Nanobody design against a bacterial DUF4326 domain-containing protein

The nanobody covers a mostly helical surface of a bacterial DUF4326 domain-containing protein, where tryptophans and aliphatic side chains lie among lysines, glutamates and an arginine. All structures and outcomes here are computed rather than measured, with binding predicted from a model's assessment of the interface.

Target sequence: MIKIIKINKYKRLVNEYYIGRNFGNLEGSVLGNKFKINRDGDRKEVIEKYRKWLWKEVKKKEGKVWNELMMLVKEVKAGKDIYLSCWCKPLECHGDVIKSCIEWLIKEGH

Starting nanobody: QVQLQESGGGLVQAGGSLRLSCAASGNIDDILYTGWYRQAPGKERELVASISFFGRTDYADSVKGRFTISRDNAKNTVYLQMNSLKPEDTAVYYCAAGLAFGGDRGRRREKYYDYWGQGTQVTVSS

Here is the predicted structure of the unmutated complex.
């Protein structure tokens, strides 16, 4: 099971993986959204740009993004529930794209 | 936008073979799945075969061992080789493509296919 949650930096969960950008002392993820609302479009446009970017990274089947996704895939396949955390919930965000990507990779036999 | 153009349909005797082609053009970088569906008169459209970007294939039980889906990445074309054809295979065959990780469809991203061709008729006579 993969769930997207709003981060509580004072109380992190077991099997929680932060997927946001650098924020204070919180180190950003390689899966962090590189596109910003307003600069790169509205929320929907930014998520679409992220989707295309993530697909380009996944097609490589190598590198930091691929390795992070493979680690998450391994956790889900082991029967663990994982929590992807970001600042954007309850609004839709790039986490929804990451969830769909992990689910697809599992279906493909990774 | 993605455009899909089918070719290769026609009339064939039972036991014969046909090869369908689906050429993709436009913004094809986002294609995650390409597949073939068919619809016989008065029946629901059904999946025949699909192939993913990484080459994973899937087939309807009714065509396993007789049909083979394949892809030529240089031509951006997906093929359906149909062997040992039966009158029951008579249908309009549609090429369909699904986008990576849920394009513009939101929660409906779990649907397989966002773009459809116009269809090509396959008729198998006794």
């Amino acid at each position: 099971m993969i769930k997207i949650i709003k981060i509580n930096k004072y109380k992190r969960l077991v099997n929680e993986y932060y997927i946001g950008r650098n924020f204070g002392n919180l180190e950003g993820s390689v899966l962090g959204n590189k596109f910003k609302i307003n600069r790169d479009g509205d929320r929907k446009e930014v998520i679409e740009k992220y989707r295309k970017w993530l697909w380009k990274e996944v097609k490589k089947k190598e590198g930091k993004v691929w390795n992070e996704l493979m680690m998450l895939v391994k956790e889900v396949k082991a029967g663990k529930d994982i929590y992807l955390s970001c600042w954007c919930k309850p609004l839709e965000c790039h986490g929804d794209v990451i969830k769909s990507c992990i689910e697809w990779l599992i279906k493909e036999g990774h | 936008q993605v455009q899909l153009q089918e070719s290769g349909g026609g009339l064939v005797q039972a036991g014969g073979s046909l090869r369908l082609s689906c050429a993709a053009s436009g913004n094809i970088d986002d294609i995650l799945y390409t597949g073939w569906y068919r619809q016989a008169p008065g029946k629901e459209r059904e999946l025949v075969a699909s192939i993913s970007f990484f080459g994973r294939t899937d087939y309807a039980d009714s065509v396993k061992g007789r049909f083979t889906i394949s892809r030529d990445n240089a031509k951006n074309t997906v093929y359906l080789q149909m062997n040992s054809l039966k009158p029951e295979d008579t249908a309009v065959y549609y090429c369909a493509a699904g986008l990576a990780f849920g394009g513009d469809r939101g929660r409906r991203r779990e649907k397989y296919y966002d773009y459809w061709g116009q269809g090509t008729q396959v008729t198998v006579s006794s």

Numbering runs sequentially along each chain, without an antibody scheme. At the start, the binder's CDR1 lies against target Arg51, Lys52, Trp55 and Trp104, and its CDR2 reaches target Lys59, Lys61 and Glu108. From CDR3, Phe101 rests on a hydrophobic target patch that includes Leu54, Val58 and both tryptophans.

The first step combines L32M in CDR1 with R56F in CDR2, and predicted affinity falls sharply. Binder Leu32 had touched target Trp55 and Trp104, while Arg56 gave the target's Lys107 backbone a hydrogen bond that a phenyl ring cannot supply. The variant has no reliable pose, so neither substitution can be singled out.

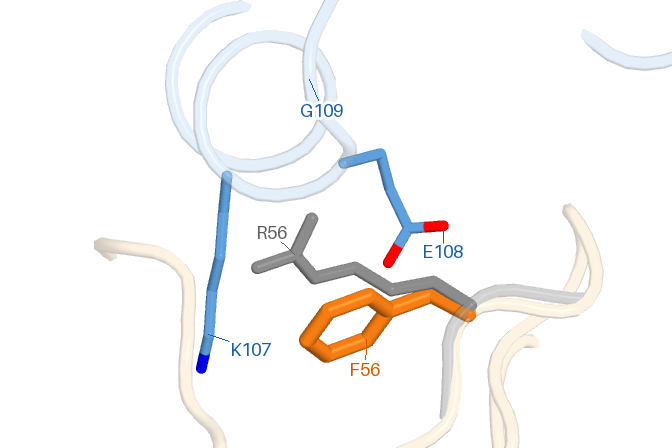
R56F overlaid on the earlier pose, with the old side chain gray, the new one orange, and target Lys107, Glu108 and Gly109 blue. The close-ups each come from a single predicted structure, whose polar contacts are dashed; the text goes by what most predictions agree on, which may be fewer bonds.

D30E and L32A, both in CDR1, are favored by the calculation and give the best design so far. Binder Asp30 paired with target Arg51 but sat near the like charge of Glu48; the longer glutamate pairs with target Lys52 instead. Binder Ala32 keeps target Trp55 and releases Trp104. Reduced repulsion may help, though the substitutions are not separated.

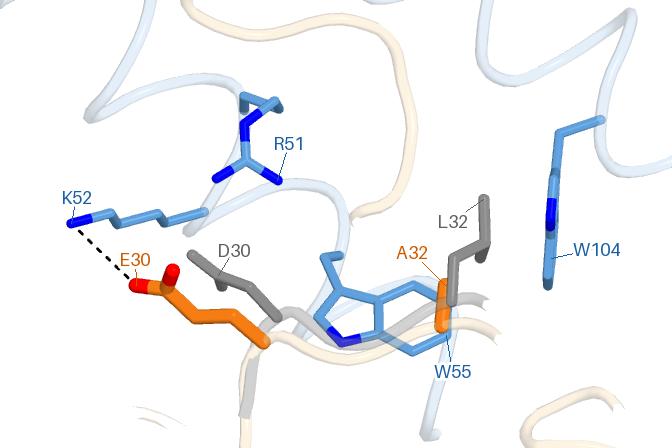
D30E and L32A with target Arg51, Lys52, Trp55 and Trp104.

With D29M, F101L and G103L added, predicted affinity falls. Binder position 29 hydrogen-bonds through its backbone, so methionine preserves those bonds. Leu101, however, loses the ring's contacts with target Arg51, Val58, Ser100 and Trp104. Binder Leu103 finds target Glu92, Asp96 and Val97, apparently without compensating.

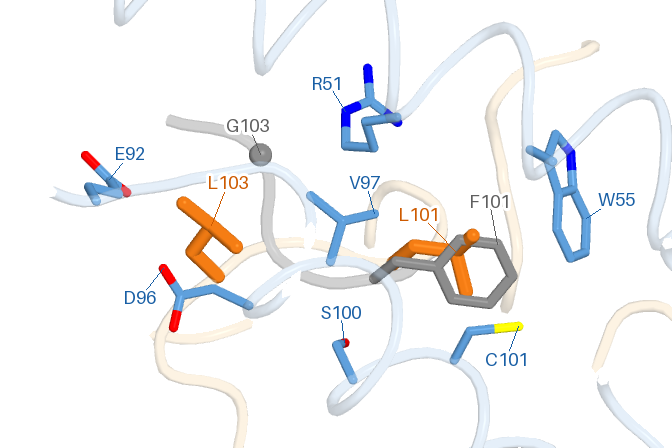
F101L and G103L with target Arg51, Trp55, Glu92, Asp96 and Val97.

The calculation strongly disfavors F101Y, D104A and R109V in CDR3. Of the replaced residues, only Phe101 touched the target consistently, so a hydroxyl forced into its hydrophobic surroundings is a plausible cause. The variant cannot be placed with confidence, and an effect on loop shape is also possible.

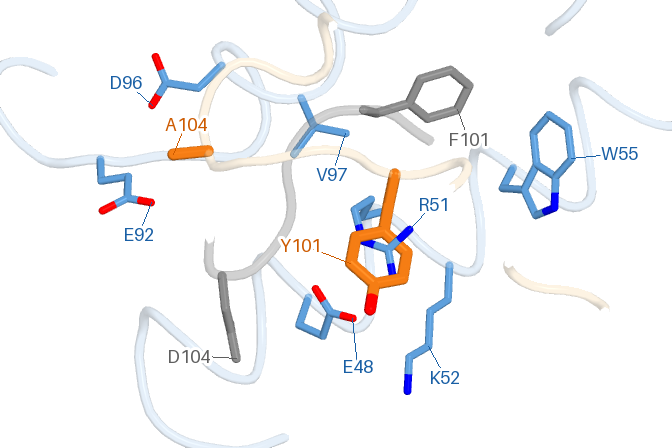
F101Y and D104A overlaid on the earlier pose, with target Arg51, Trp55, Asp96 and Val97.

F53Y, F54L and A100S bring a steep fall in predicted affinity. Binder Phe53 had lain on target Trp55 and Lys59, Phe54 on Val58, Lys59, Lys61 and Trp104, and Ala100 on Trp55. All the substitutions thus alter packing around the tryptophans, but no dependable pose emerges to show which matters.

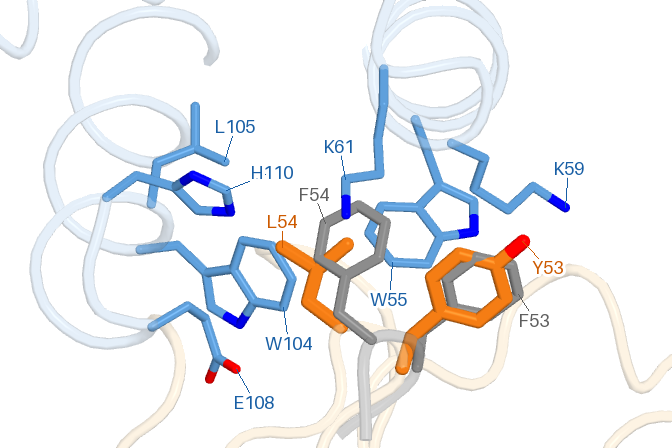
F54L and F53Y with target Trp55, Lys59, Lys61 and Trp104.

The next step, E30Q with F53E and F54D, is heavily disfavored by the calculation. Binder Gln30 loses the salt bridge to target Lys52. Asp54 gains one to target Lys61 but surrenders the ring's packing, while Glu53 still lies on target Trp55 and Lys59. Charge pairing seems a poor exchange for aromatic contact here, perhaps because lysines also offer long hydrocarbon stems.

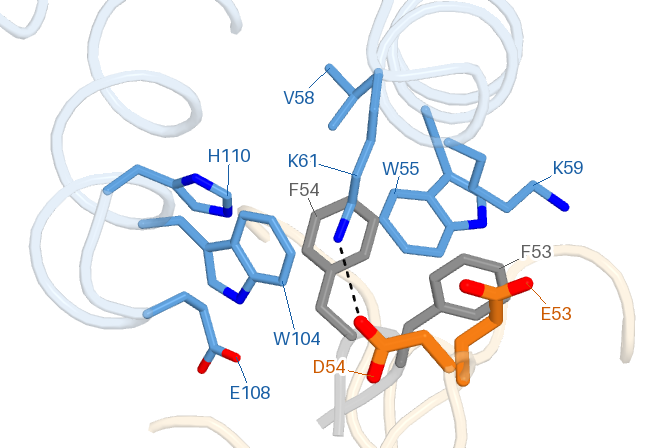
F54D and F53E with target Trp55, Val58, Lys59, Lys61 and Trp104.

Predicted affinity also falls far with F54V, R56H and G103K. Binder Val54 leaves the patch around target Val58 and Trp104 and, like His56, touches only target Glu108. A new salt bridge from binder Lys103 to target Glu92 does not rescue the combination, which again suggests that position 54 needs its ring.

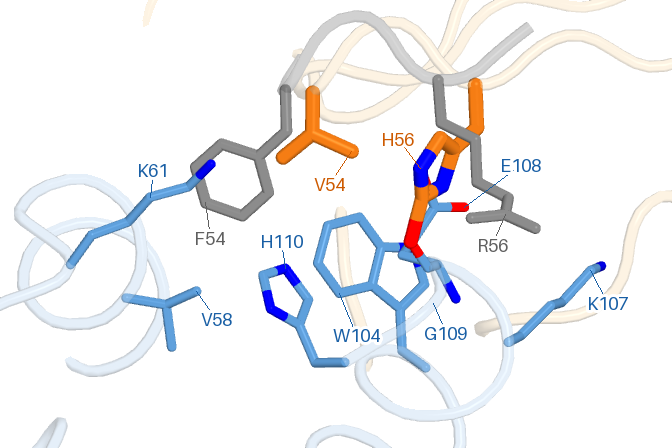
F54V and R56H with target Val58, Lys61, Trp104 and Glu108.

With G102R and R105Y in CDR3, predicted affinity rises, and both are carried forward. Binder Gly102 only grazed target Arg51; arginine lies along it despite their like charges and forms a salt bridge with target Glu48. Binder Arg105 had no stable partner, whereas tyrosine rests on target Trp104 and Lys107 and hydrogen-bonds to Glu108. Either extension of the interface could account for the gain.

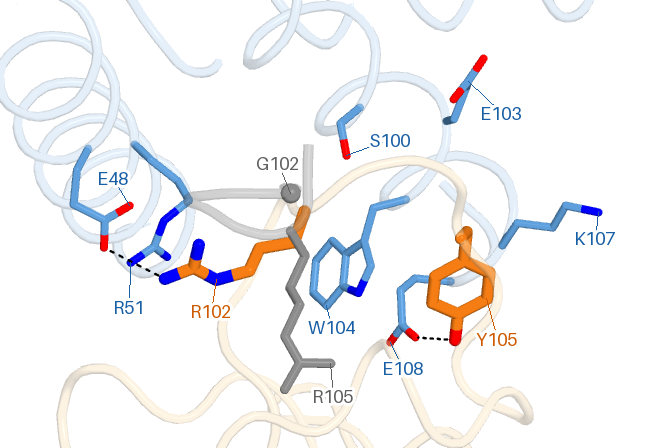
G102R and R105Y with target Glu48, Arg51, Trp104, Lys107 and Glu108.

E30D and F53Y leave predicted affinity essentially unchanged, and the best design so far stands. The shorter binder Asp30 loses the salt bridge to target Lys52, while Tyr53 covers target Trp55 and Lys59 as phenylalanine did. That bridge appears dispensable, and the hydroxyl tolerated.

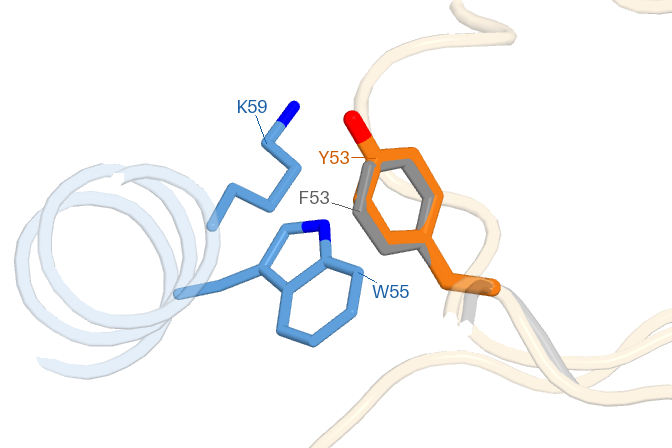
F53Y with target Trp55 and Lys59.

The same E30D and F53Y, now joined by D58E in CDR2, are favored by the calculation, and all are kept. This time binder Asp30 pairs with target Arg51 and touches Trp55, although it is near Glu48 again, and binder Ala32 reaches target Trp104. Only D58E distinguishes this step from the previous one, yet neither acid at position 58 has a lasting target contact. Its effect may be indirect; the contacts do not explain it.

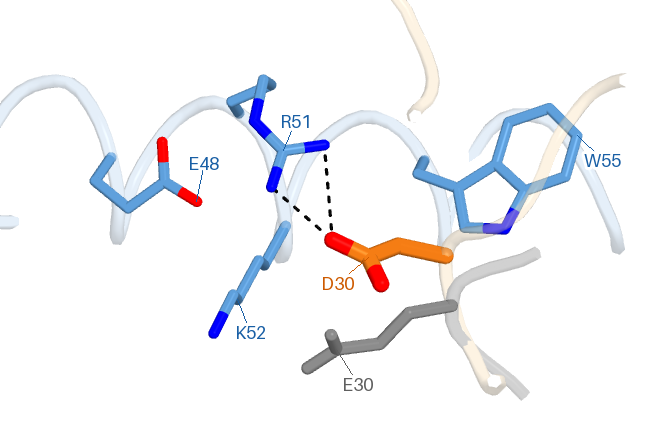
E30D with target Glu48, Arg51, Lys52 and Trp55.

A32L with R102P makes predicted affinity fall sharply. Binder Leu32 touches the same tryptophans as alanine, but Pro102 loses the salt bridge to target Glu48 and merely brushes Arg51 and Ser100. Proline also restricts the backbone, making it the likelier cause, though the bulkier leucine may contribute.

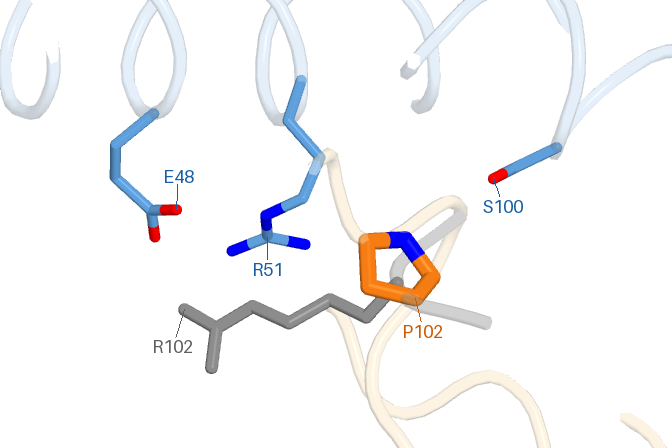
R102P with target Glu48, Arg51 and Ser100.

A32V and Y105E are strongly disfavored by the calculation. Binder Val32 loses target Trp104. Tyr105, which by now lies on target Ser100, Glu103 and Trp104, gives way to a glutamate that lacks the Ser100 contact and the backbone hydrogen bond to Glu103. Putting an acid beside that target glutamate probably adds to the cost.

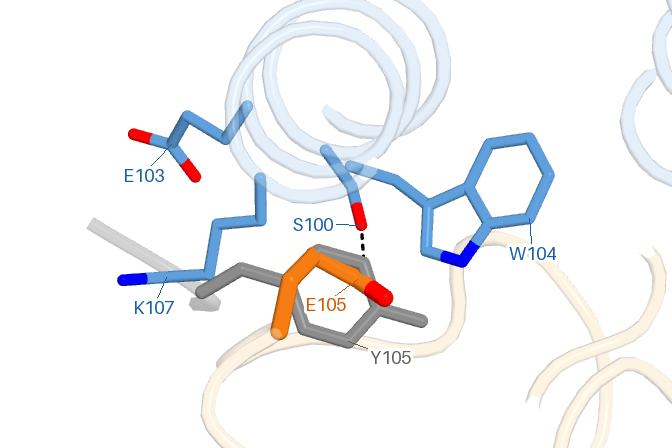
Y105E with target Ser100, Glu103, Trp104 and Lys107.

For F101M and D104F, the result is a large fall in predicted affinity. Binder Met101 reaches much of the hydrophobic patch but misses target Ser100 and Trp104. Binder Asp104 had come to pair with target Lys99, and phenylalanine finds no steady partner there. Both losses may matter.

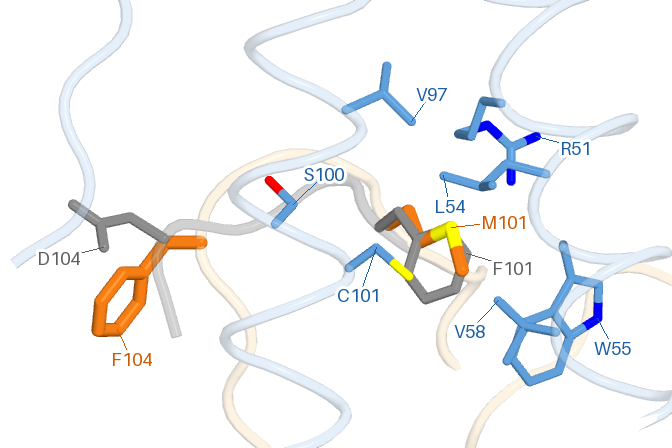
F101M and D104F with target Leu54, Trp55, Val58, Val97 and Ser100.

The calculation likewise disfavors F101T with G106K by a wide margin. Small, polar Thr101 retains only target Cys101, leaving most of the patch uncovered. Binder Lys106 also loses the backbone hydrogen bond that glycine made to target Glu103, and forms no salt bridge in return.

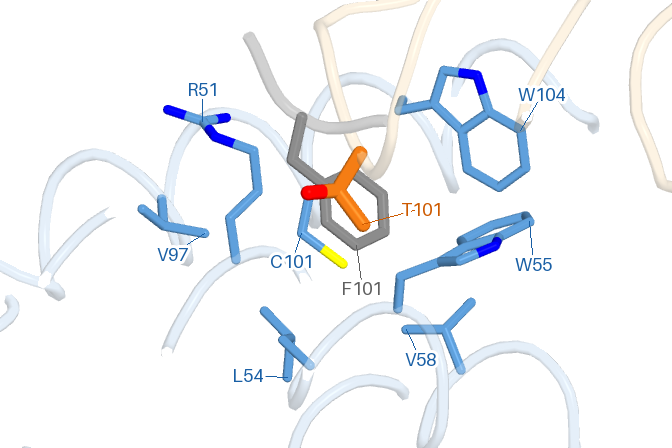
F101T with target Leu54, Trp55, Val58, Cys101 and Trp104.

L99Y, F101W and G106K together make predicted affinity fall. Binder Tyr99 touches target Arg51 as leucine did, Trp101 keeps the patch except for target Val97, and Lys106 again has no stable contact. The fall is smaller than in the previous step, which shares G106K, suggesting that a large ring suits position 101 better than threonine, although L99Y clouds the comparison.

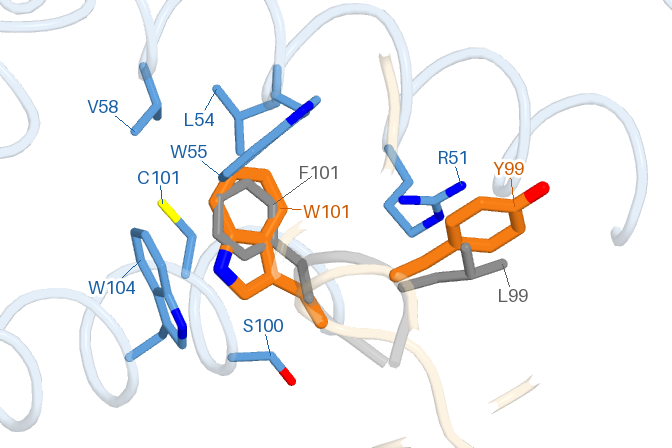
F101W and L99Y with target Arg51, Leu54, Trp55, Val58 and Trp104.

With S52D and Y105F, predicted affinity falls steeply. Binder Ser52 hydrogen-bonded to target Glu108, and aspartate instead brings a like charge against it. Binder Phe105 keeps target Trp104 but shifts from Ser100 and Glu103 toward Glu108. Repulsion is a reasonable explanation, though the missing tyrosine hydroxyl may count too.

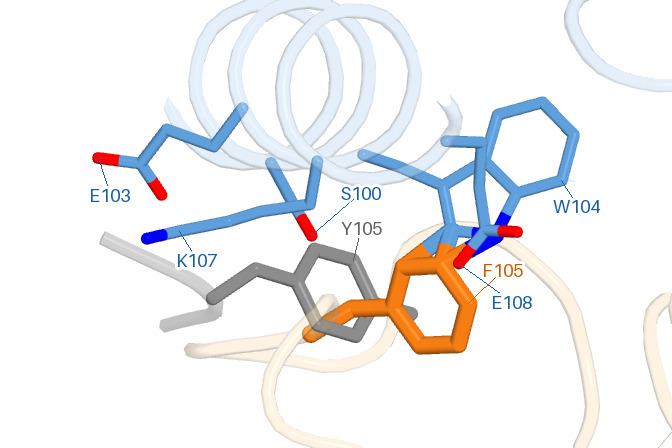
Y105F with target Ser100, Glu103, Trp104 and Glu108.

F54L and R102G are heavily disfavored by the calculation. Binder Leu54 holds target Trp104 but trades Val58 and Lys61 for Glu108, while Gly102 gives up the salt bridge to target Glu48 and most contact with Arg51. The loss probably reflects thinner contact from both CDR2 and CDR3.

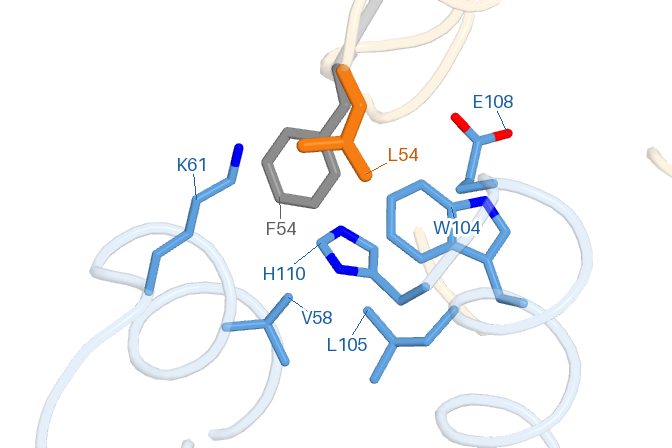
F54L with target Val58, Lys61, Trp104 and Glu108.

The best design overall comes from the tenth step, with predicted affinity far above that of the start. It carries L32A, F53Y, D58E, G102R and R105Y, and position 30 has returned to aspartate.

Final nanobody: QVQLQESGGGLVQAGGSLRLSCAASGNIDDIAYTGWYRQAPGKERELVASISYFGRTEYADSVKGRFTISRDNAKNTVYLQMNSLKPEDTAVYYCAAGLAFRGDYGRRREKYYDYWGQGTQVTVSS

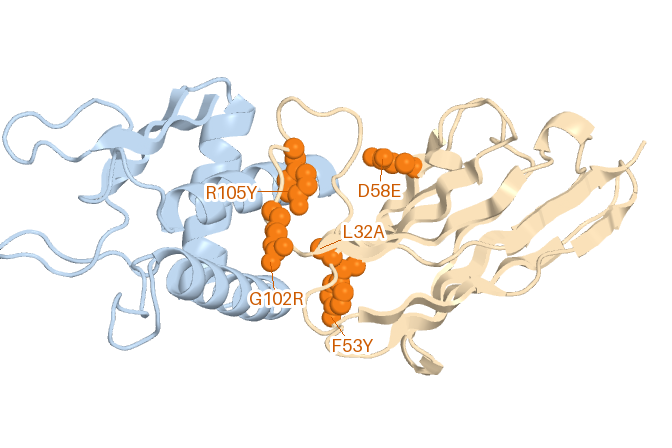
The final complex, with the target pale blue, the binder pale orange, and side chains that differ from the start as orange spheres.

The predictions favor a binder that covers target Trp55, Trp104 and their hydrophobic neighbors with aromatic rings. Binder Phe101 and Phe54 appear to carry this core, since every variant replacing either is disfavored, although always alongside other substitutions. Position 53 accepts phenylalanine or tyrosine, and the favored designs have a small alanine at 32. Around the core, the predictions favor binder Arg102 facing target Glu48 and binder Tyr105 against target Trp104. They also favor designs that keep an acid at binder position 30 near target Arg51 or Lys52, binder Ser52 and Arg56 beside target Glu108, and binder Asp104 and Gly106 along target Lys99 and Glu103. Glutamate at binder position 58 helps for reasons that remain unclear. The changes to avoid, as these combinations suggest, are acids at binder positions 52, 53, 54 and 105, proline or glycine at 102, and any trade of aromatic packing for a peripheral salt bridge.